Redesigning a three-helix-and-more minibinder against a bacterial cupin, change by change

The target is Cupin, from Bacteria.
Target sequence: MNSIKNISELKDKSEKKSFNKPEEVREFPKGRLELINVGGVAIGRVTFQPGWKWSTSLQPIAKTKSCEAPHFQYHVAGVLMVKMDDGTEYECHPGDISLLPSGHDAWVVGDEPVVVVDFQGMYNYAKASN
Starting binder sequence: SELFRMALPSFAAAAERYEREGQNPAVRRAQRQLFESDQFARLFELVSRRVERLVRRNPDDPELRRFLRAMRKLRRQREEMLREQ

In silico complex, binder last:
Amino acid sequence: MNSIKNISELKDKSEKKSFNKPEEVREFPKGRLELINVGGVAIGRVTFQPGWKWSTSLQPIAKTKSCEAPHFQYHVAGVLMVKMDDGTEYECHPGDISLLPSGHDAWVVGDEPVVVVDFQGMYNYAKASN
Amino acid sequence: SELFRMALPSFAAAAERYEREGQNPAVRRAQRQLFESDQFARLFELVSRRVERLVRRNPDDPELRRFLRAMRKLRRQREEMLREQ
Repeated sequence: MNSIKNISELKDKSEKKSFNKPEEVREFPKGRLELINVGGVAIGRVTFQPGWKWSTSLQPIAKTKSCEAPHFQYHVAGVLMVKMDDGTEYECHPGDISLLPSGHDAWVVGDEPVVVVDFQGMYNYAKASN
Repeated sequence: SELFRMALPSFAAAAERYEREGQNPAVRRAQRQLFESDQFARLFELVSRRVERLVRRNPDDPELRRFLRAMRKLRRQREEMLREQ
């Protein structure tokens, strides 16, 4: 892992960005999405508070039956339950990596906030579909 | 950086899951949606370039070689899947 910190060799072609200085923030009930753009790629860190559920918080905004955004996520904190449209359920814990197709609901389990980093892009996440 | 420390194991896990569970329709659908994403293609290339450079600088690091093999596996999986359609 220490050799991975040799980022300076790529500095000419890459950008140094931090979620502590996001380029865009989207707030929604019980949740917050922070977006950065690295090399033309929009990467998101999302925080969901206890009680957050996609079908109560974001469905009124997205106006779809379930979340249509596929996700490729690294789970940083908290426990997230995911229920796919076919009924399959996944419980995701810190350190887990999830690859989810479109068509799911999700909610925070317990009293700790969920933090995930999404690599597939949340550019349209939590936006009204007009 | 912290971002790449999360990204490298995530890419390795994706290759491993498809290899292990690629006959499962939900896994295949998730993988196809990932592989068809322009954002994934761009991120994949950024991460691949970093891993290749790090391996050249640290040729005996087994963890970096594991990530390089995973990235190459993911590239083959993507090429095969996109060719089928």
Every structure below is a computer model, and every effect is a model's judgment of the interface, not a laboratory measurement.

1. The first trial puts phenylalanine in place of Gln33 and leucine in place of Arg53. Gln33, on the binder's helix 2, sits against the target's Pro70 and Pro101, hydrogen-bonds to Ser102 through its side chain and to Gln120 through its backbone. Arg53, on helix 3, has no steady contact. Seemingly, the double variant's predicted affinity for the target is far lower than the baseline's, so the starting design stays. The model can't place the new side chains with confidence. A likely reason is that phenylalanine cannot replace Gln33's polar bonds, though Arg53 changes too.

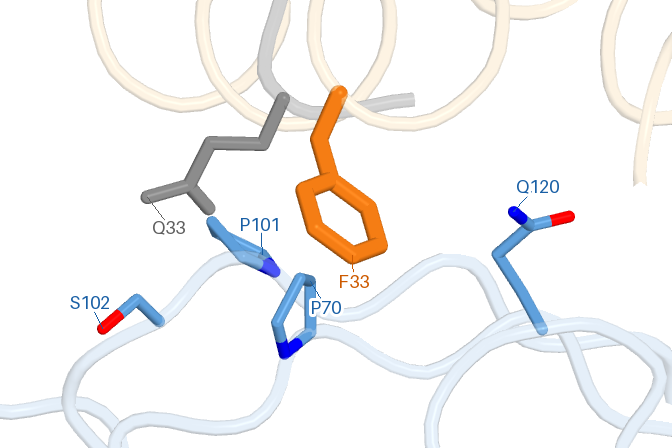
Close-up of phenylalanine in place of the binder's Gln33, with the old side chain gray, the new one orange and the target's Pro70, Pro101, Ser102 and Gln120 blue. The close-ups each come from a single predicted structure, whose polar contacts are dashed; the description keeps to bonds found in a majority of the models.

2. This trial puts tryptophan in place of Met6 and threonine in place of Ser37. Met6, on helix 1, rests on the target's Tyr74 and Val117; Ser37, in a loop, only grazes Gln120. Upon these changes, the complex is predicted to form less readily, and the baseline stays. Trp6 actually reaches more of the target, adding Phe19, Val76 and Phe119, while Thr37 still only grazes Gln120. Elsewhere, Gln33's backbone bond to Gln120 disappears. Perhaps the bulky tryptophan disturbs the fit around it; more contact is not automatically better.

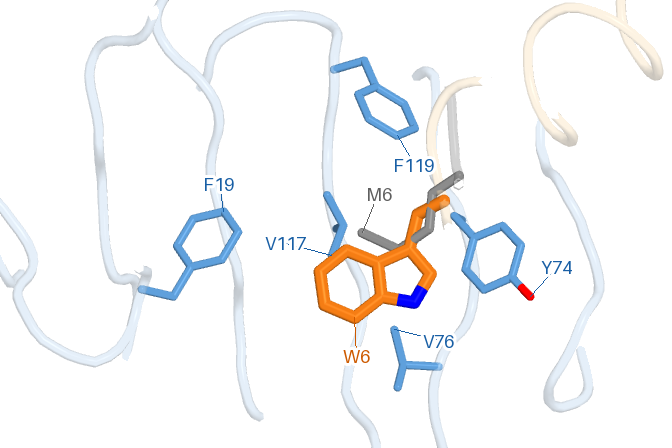
Close-up of tryptophan in place of the binder's Met6, with the target's Phe19, Tyr74, Val76, Val117 and Phe119.

3. Here tryptophan again replaces Met6, together with isoleucine in place of Ala13 and serine in place of Gln33. Ala13, on helix 1, touches the target's Ile97; Met6 and Gln33 have the contacts already described. With all three introduced, the binder's predicted affinity for the target falls sharply, and the baseline stays. None of the new residues gets a trustworthy position. Serine is polar but much shorter than glutamine, so it probably cannot span the same contacts, but the three effects can't be separated.

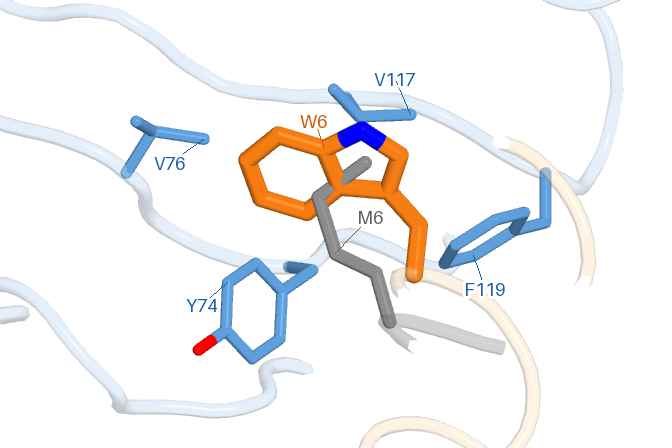
Close-up of tryptophan in place of the binder's Met6, laid onto the earlier design's pose, with the target's Tyr74, Val76, Val117 and Phe119.

4. Now methionine goes in place of Ser10 and phenylalanine in place of Ala30. Ser10, on helix 1, lies against the target's Phe72, Ile97 and Phe119. Ala30, on helix 2, lies against Leu99, Leu100 and Pro101. If both changes are made, binding to the target is likely to be much poorer, so the baseline stays. The model offers no reliable contacts for either newcomer. Both swap a small side chain for a much larger one where the target is already close, so crowding is a reasonable guess.

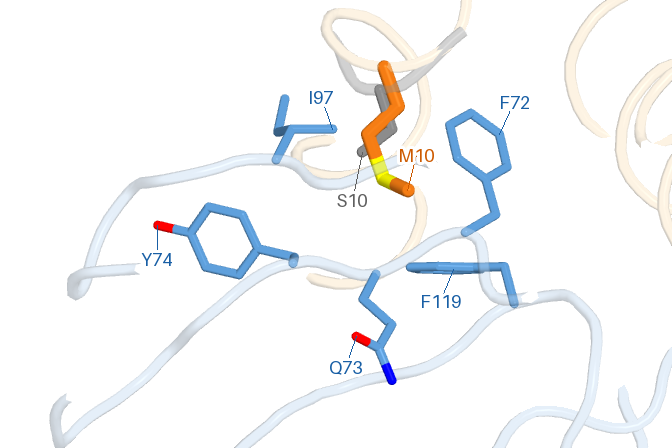
Close-up of methionine in place of the binder's Ser10, with the target's Phe72, Gln73, Tyr74, Ile97 and Phe119.

5. This trial puts lysine in place of Ser37 and phenylalanine in place of Leu43. Ser37 is the loop residue that grazes the target's Gln120; Leu43, on helix 3, nestles against Val41 and Phe119. Seemingly, this variant's predicted affinity for the target is far lower than the baseline's, and the baseline stays. The variant's binding position is too uncertain to read contacts from. Phenylalanine is as greasy as leucine but bulkier and flat, so shape may matter here more than polarity, unless Lys37 is to blame.

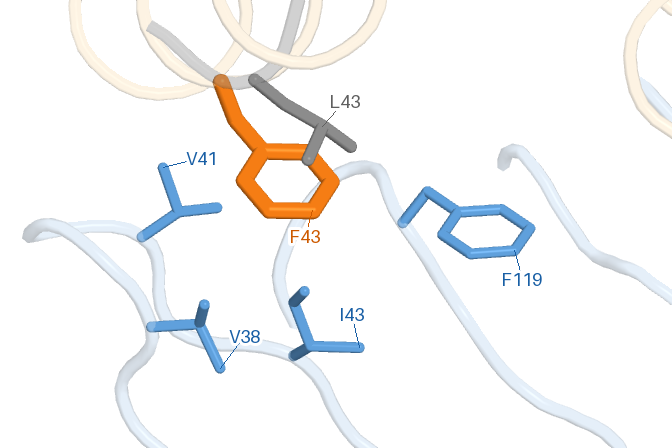
Close-up of phenylalanine in place of the binder's Leu43, laid onto the earlier design's pose, with the target's Val38, Val41, Ile43 and Phe119.

6. Next come lysine in place of Arg29 and glycine in place of Asp60. Arg29, on helix 2, lies on the target's Pro101 and hydrogen-bonds to Ser102, both side chain and backbone. Asp60, in a loop, has no steady contact. Upon these changes, the complex is predicted to form more readily, so both are carried forward into a new baseline. Lys29 keeps Pro101 but loses the Ser102 bonds in this model, and Gly60 still touches nothing steadily. The contacts don't explain the gain.

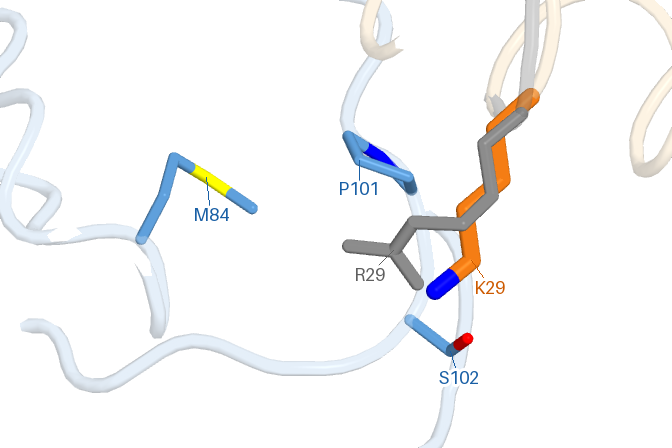
Close-up of lysine in place of the binder's Arg29, with the target's Met84, Pro101 and Ser102.

7. This trial puts arginine in place of Ala14, glutamine in place of Ala30 and tyrosine in place of Phe44. Ala14, on helix 1, touches the target's Phe72; Ala30 touches Leu99, Leu100 and Pro101; Phe44, on helix 3, has no steady contact. With the three introduced, the binder's predicted affinity for the target drops steeply, and the baseline stays. No dependable contacts emerge. Long polar or charged side chains facing hydrophobic target residues are a plausible cause, though Tyr44 can't be ruled out.

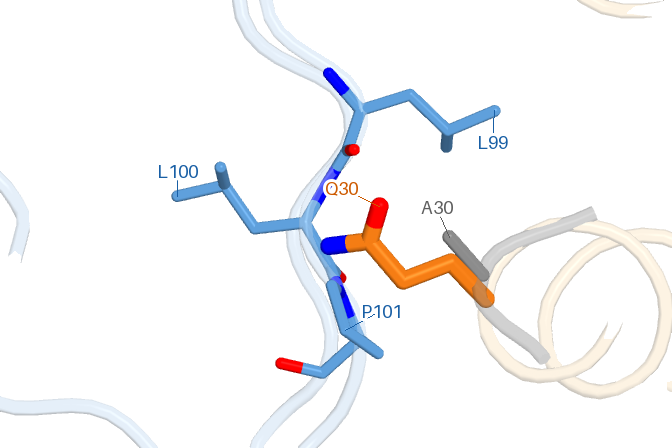
Close-up of glutamine in place of the binder's Ala30, laid onto the earlier design's pose, with the target's Leu99, Leu100 and Pro101.

8. Here proline replaces Asp38 and arginine replaces Leu46. Asp38, on helix 3, has no steady contact; Leu46, farther along that helix, rests on the target's Gly39. If both are made, binding to the target is likely to be much poorer, and the baseline stays. Neither new residue is placed with confidence. Arginine brings charge and length to a spot held by a greasy side chain, and proline can disturb a helix; either could be responsible.

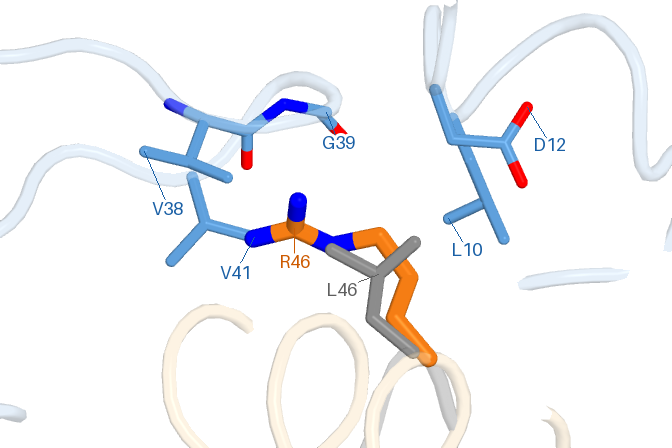
Close-up of arginine in place of the binder's Leu46, laid onto the earlier design's pose, with the target's Leu10, Asp12, Val38, Gly39 and Val41.

9. Now phenylalanine goes in place of Tyr18, glutamate in place of Gln33 and asparagine in place of Asp61. Tyr18, on helix 1, and Asp61, in a loop, have no steady contact; Gln33 touches the target's Pro70 and bonds to Ser102 and Gln120. Seemingly, the triple variant's predicted affinity for the target is higher than the baseline's, so all three are carried forward. Phe18 now reaches Leu99, and Glu33 keeps its hydrogen bonds while also resting on Ser102. Greasy Phe18 suits Leu99, which may help, but the three changes share the credit.

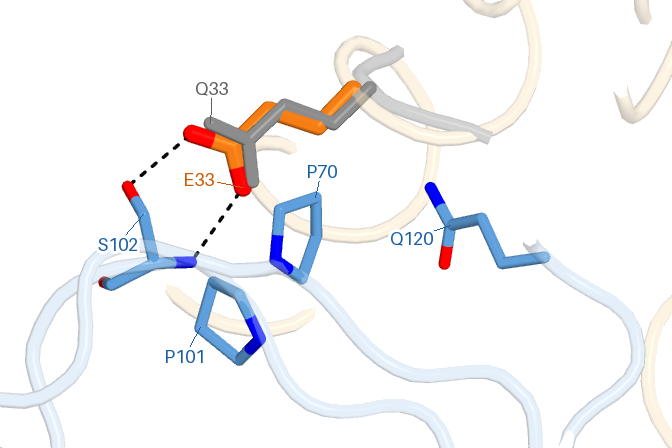
Close-up of glutamate in place of the binder's Gln33, with the target's Pro70, Pro101, Ser102 and Gln120.

10. This trial puts glutamate in place of Pro9, glutamine in place of Ala26 and asparagine in place of Gln39. Pro9, on helix 1, grazes the target's Ile97; Ala26, on helix 2, grazes Tyr90 and Pro101; Gln39, on helix 3, grazes Val41, Ala42 and Gln120. Upon these changes, the complex is predicted to form more readily, and all three join the baseline. Gln26 now rests on Met84 and hydrogen-bonds to Asp86, while Asn39 bonds to Ala42's backbone. Glu9 makes only glancing contacts. The new polar bonds are a likely reason, though no single change is isolated.

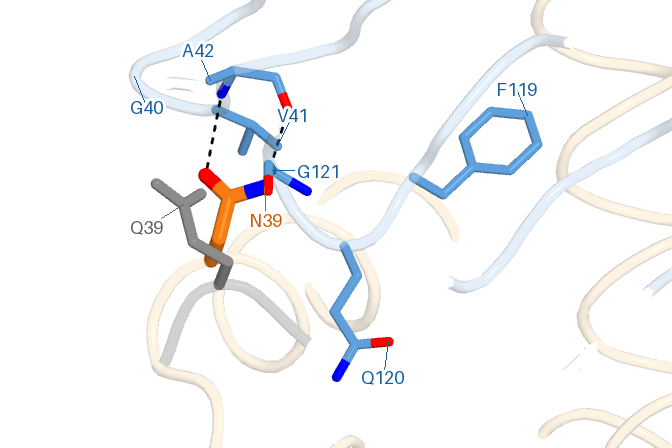
Close-up of asparagine in place of the binder's Gln39, with the target's Gly40, Val41, Ala42, Phe119, Gln120 and Gly121.

11. Here glutamine replaces Arg17, valine replaces Ala30 and valine replaces Glu33. Arg17, on helix 1, lies on the target's Leu99 and bonds to Ile97's backbone; Ala30 touches Leu99 and Pro101; Glu33 holds Pro70, Ser102 and Gln120. With these introduced, the binder's predicted affinity for the target falls sharply, and the baseline stays. Gln17 only grazes Leu99, Val30 keeps its predecessor's contacts, and Val33 keeps Pro70 alone. Lys29's bonds to Ser102, present in the baseline, vanish too. Lost polar bonding probably contributes.

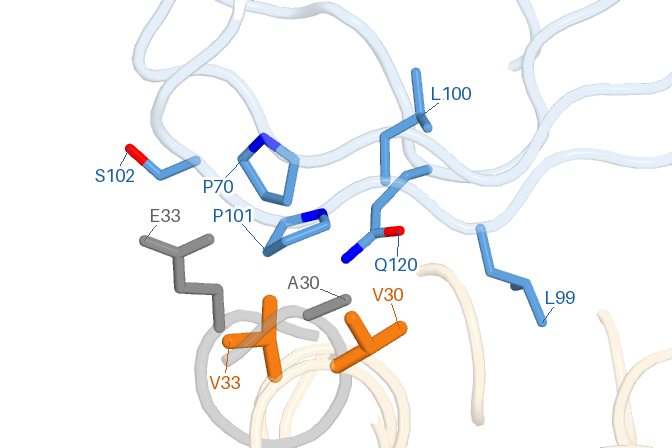
Close-up of valine in place of the binder's Glu33 and of Ala30, with the target's Pro70, Leu99, Leu100, Pro101, Ser102 and Gln120.

12. This trial puts isoleucine in place of Ser10 and phenylalanine in place of Arg17. Ser10 lies among the target's Phe72, Ile97 and Phe119; Arg17 holds Leu99 and Ile97's backbone. If both are made, binding to the target is likely to be much poorer, and the baseline stays. Ile10 keeps all its neighbors and adds Tyr74, but Phe17 only grazes Leu99 and Ala7 loses Phe119. Phenylalanine has no charged group to replace arginine's bond, which may be part of the cost.

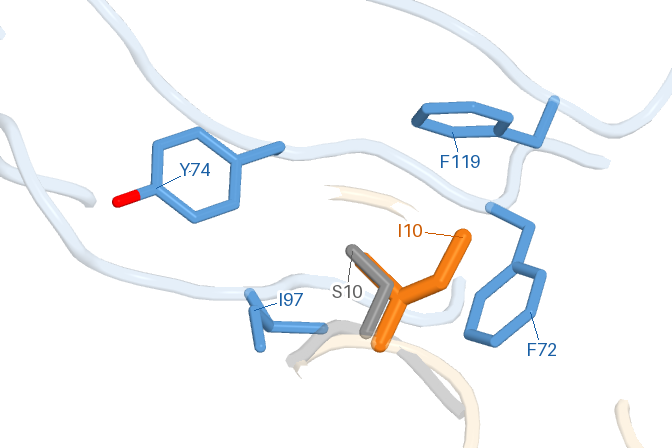
Close-up of isoleucine in place of the binder's Ser10, with the target's Phe72, Tyr74, Ile97 and Phe119.

13. Now valine goes in place of Ala7, tryptophan in place of Asn39 and methionine in place of Leu64. Ala7, on helix 1, touches the target's Phe119; Asn39 bonds to Ala42's backbone and touches Gln120; Leu64, on helix 4, rests on Ile7. Seemingly, this variant's predicted affinity for the target is lower than the baseline's, which stays. Val7 keeps Phe119, Trp39 shifts to Phe119 and Gln120 without the Ala42 bond, and Met64 loses steady contact. The missing bond and the lost Ile7 contact may both count.

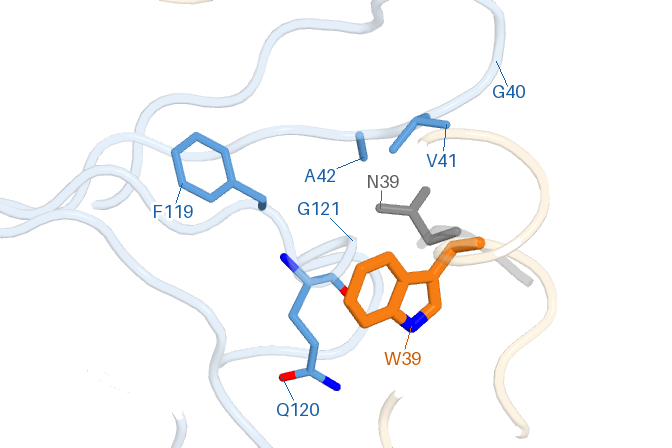
Close-up of tryptophan in place of the binder's Asn39, with the target's Gly40, Val41, Ala42, Phe119, Gln120 and Gly121.

14. This trial puts arginine in place of Lys29, phenylalanine in place of Asn39 and asparagine in place of Arg50. Lys29 holds the target's Pro101 and Ser102, Asn39 holds Ala42 and Gln120, and Arg50, on helix 3, forms a salt bridge with Glu15. Upon these changes, the complex is predicted to form far less readily, and the baseline stays. The new contacts can't be read reliably. Uncharged Asn50 cannot make a salt bridge and phenylalanine cannot make Asn39's side-chain bond, so either loss may matter.

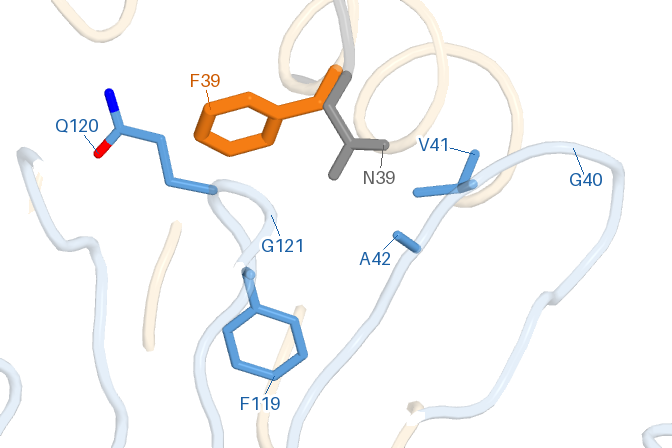
Close-up of phenylalanine in place of the binder's Asn39, laid onto the earlier design's pose, with the target's Gly40, Val41, Ala42, Phe119, Gln120 and Gly121.

15. Here tyrosine replaces Ser10 and glutamine replaces Leu64. Ser10 touches the target's Phe72, Ile97 and Phe119; Leu64 touches Ile7. With both introduced, the binder's predicted affinity for the target falls sharply, and the baseline stays. The whole binder moves in the model: Tyr10 loses Phe119, Gln64 has no steady contact, and Ala7 and Ala14 lose their phenylalanine neighbors. Tyrosine's size at a close-fitting spot could cause the shift, though polar Gln64 is also a poor match for Ile7.

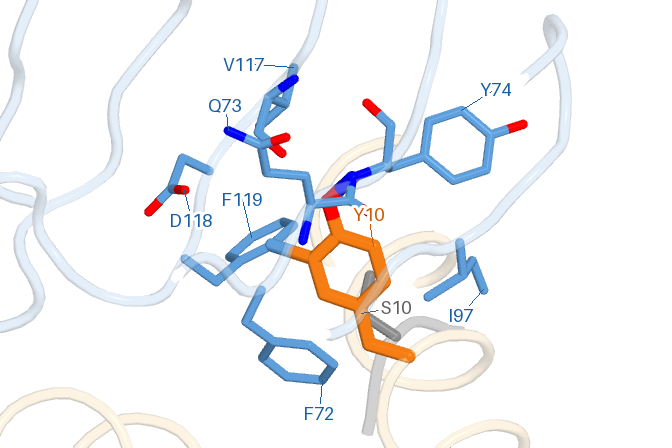
Close-up of tyrosine in place of the binder's Ser10, with the target's Phe72, Gln73, Tyr74, Ile97, Val117, Asp118 and Phe119.

16. This trial puts alanine in place of Met6, asparagine in place of Glu9 and threonine in place of Ala30. Met6 rests on the target's Tyr74, Val117 and Phe119; Glu9 grazes Ile4, Tyr74 and Ile97; Ala30 touches Leu99 and Pro101. If all three are made, binding to the target is likely to be much poorer, and the baseline stays. Ala6 keeps only Tyr74, Asn9 grazes only Ile97, and Thr30 keeps its contacts, while the binder shifts. Alanine is probably too short to fill methionine's place.

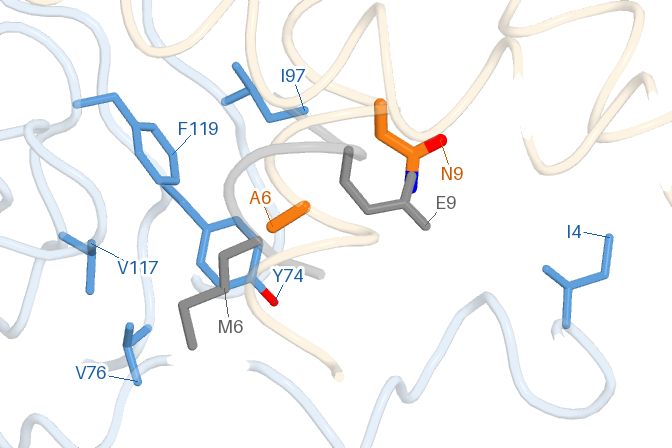
Close-up of alanine in place of the binder's Met6 and asparagine in place of Glu9, with the target's Ile4, Tyr74, Val76, Ile97, Val117 and Phe119.

17. Now isoleucine goes in place of Met6, methionine in place of Ser10 and alanine in place of Gln26. Met6 and Ser10 have the contacts already given; Gln26 rests on the target's Met84 and bonds to Asp86. Seemingly, the triple variant's predicted affinity for the target is lower than the baseline's, which stays. Ile6 loses Val117, Met10 gains Gln73 and Tyr74, and Ala26 merely grazes Pro101. Leu3 and Ala7 also lose contacts. The lost Asp86 bond is one likely cost, and Met10's added contacts don't make up the difference.

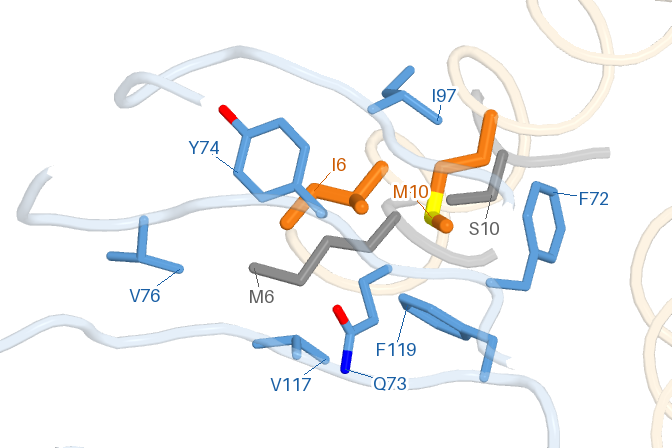
Close-up of methionine in place of the binder's Ser10 and isoleucine in place of Met6, with the target's Phe72, Gln73, Tyr74, Val76, Ile97, Val117 and Phe119.

18. This trial puts arginine in place of Ala14, methionine in place of Gln26 and valine in place of Leu43. Ala14 touches the target's Phe72 and Leu99, Gln26 holds Met84 and Asp86, and Leu43 touches Val41 and Phe119. Upon these changes, the complex is predicted to form far less readily, and the baseline stays. Arg14 keeps its neighbors, Met26 keeps Asp86 but not the hydrogen bond, and Val43 loses Phe119. Valine is shorter than leucine, and methionine can't replace glutamine's bond, so both may contribute.

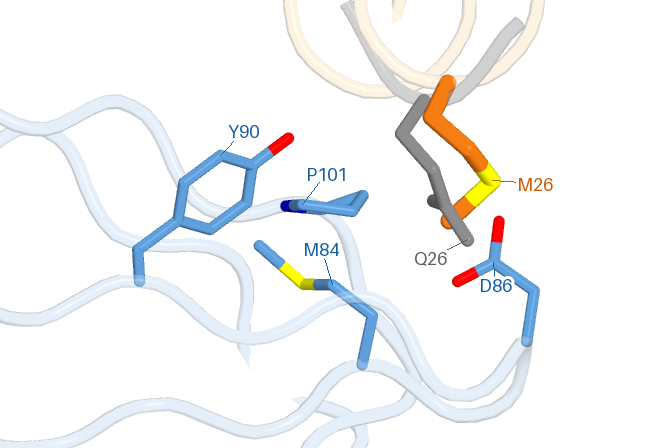
Close-up of methionine in place of the binder's Gln26, with the target's Met84, Asp86, Tyr90 and Pro101.

The overall best is therefore the design from trial 10, which carries the changes from trials 6, 9 and 10 and is predicted to bind far better than the starting design.
Final binder sequence: SELFRMALESFAAAAERFEREGQNPQVRKAQRELFESDNFARLFELVSRRVERLVRRNPGNPELRRFLRAMRKLRRQREEMLREQ

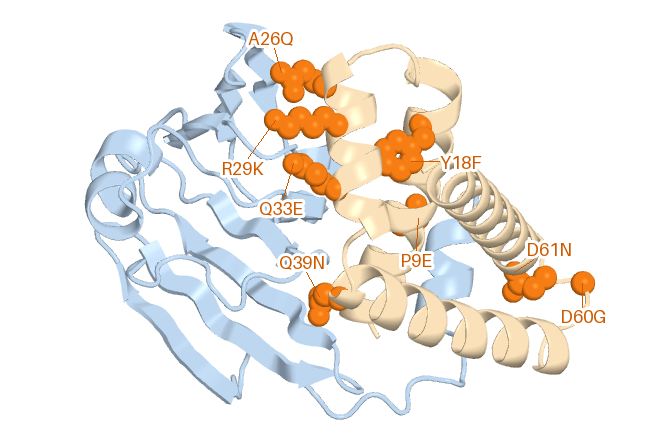
The whole final complex, with the target pale blue, the binder pale orange and the side chains that differ from the start shown as orange spheres.

What does this target want from a binder? The predictions favor a helix 1 that lays modest, mostly greasy side chains on the target's Phe72, Tyr74, Ile97 and Phe119. Position 6 favors methionine: tryptophan, alanine and isoleucine all appear in losing sets. Position 10 favors small serine over methionine, isoleucine or tyrosine, even when the larger residue gains contacts. Alanine is favored at 14, where arginine loses twice, and at 30, where phenylalanine, glutamine, valine and threonine all sit in losing sets. Position 17 favors arginine, which bonds to the target's backbone.

Around the target's Ser102, Asp86 and Ala42, the predictions favor polar side chains that can hydrogen-bond: glutamate at 33, lysine at 29, glutamine at 26 and asparagine at 39. On helices 3 and 4, they favor leucine at 43, 46 and 64, and arginine at 50 opposite the target's Glu15.

What to avoid, then, is bulk at the tight helix 1 positions, charge against the greasy surface, and greasy replacements where a polar side chain is bonding. Nearly every trial combines changes, so these are patterns rather than proofs for single residues, and whether any of these designs really binds is still unknown.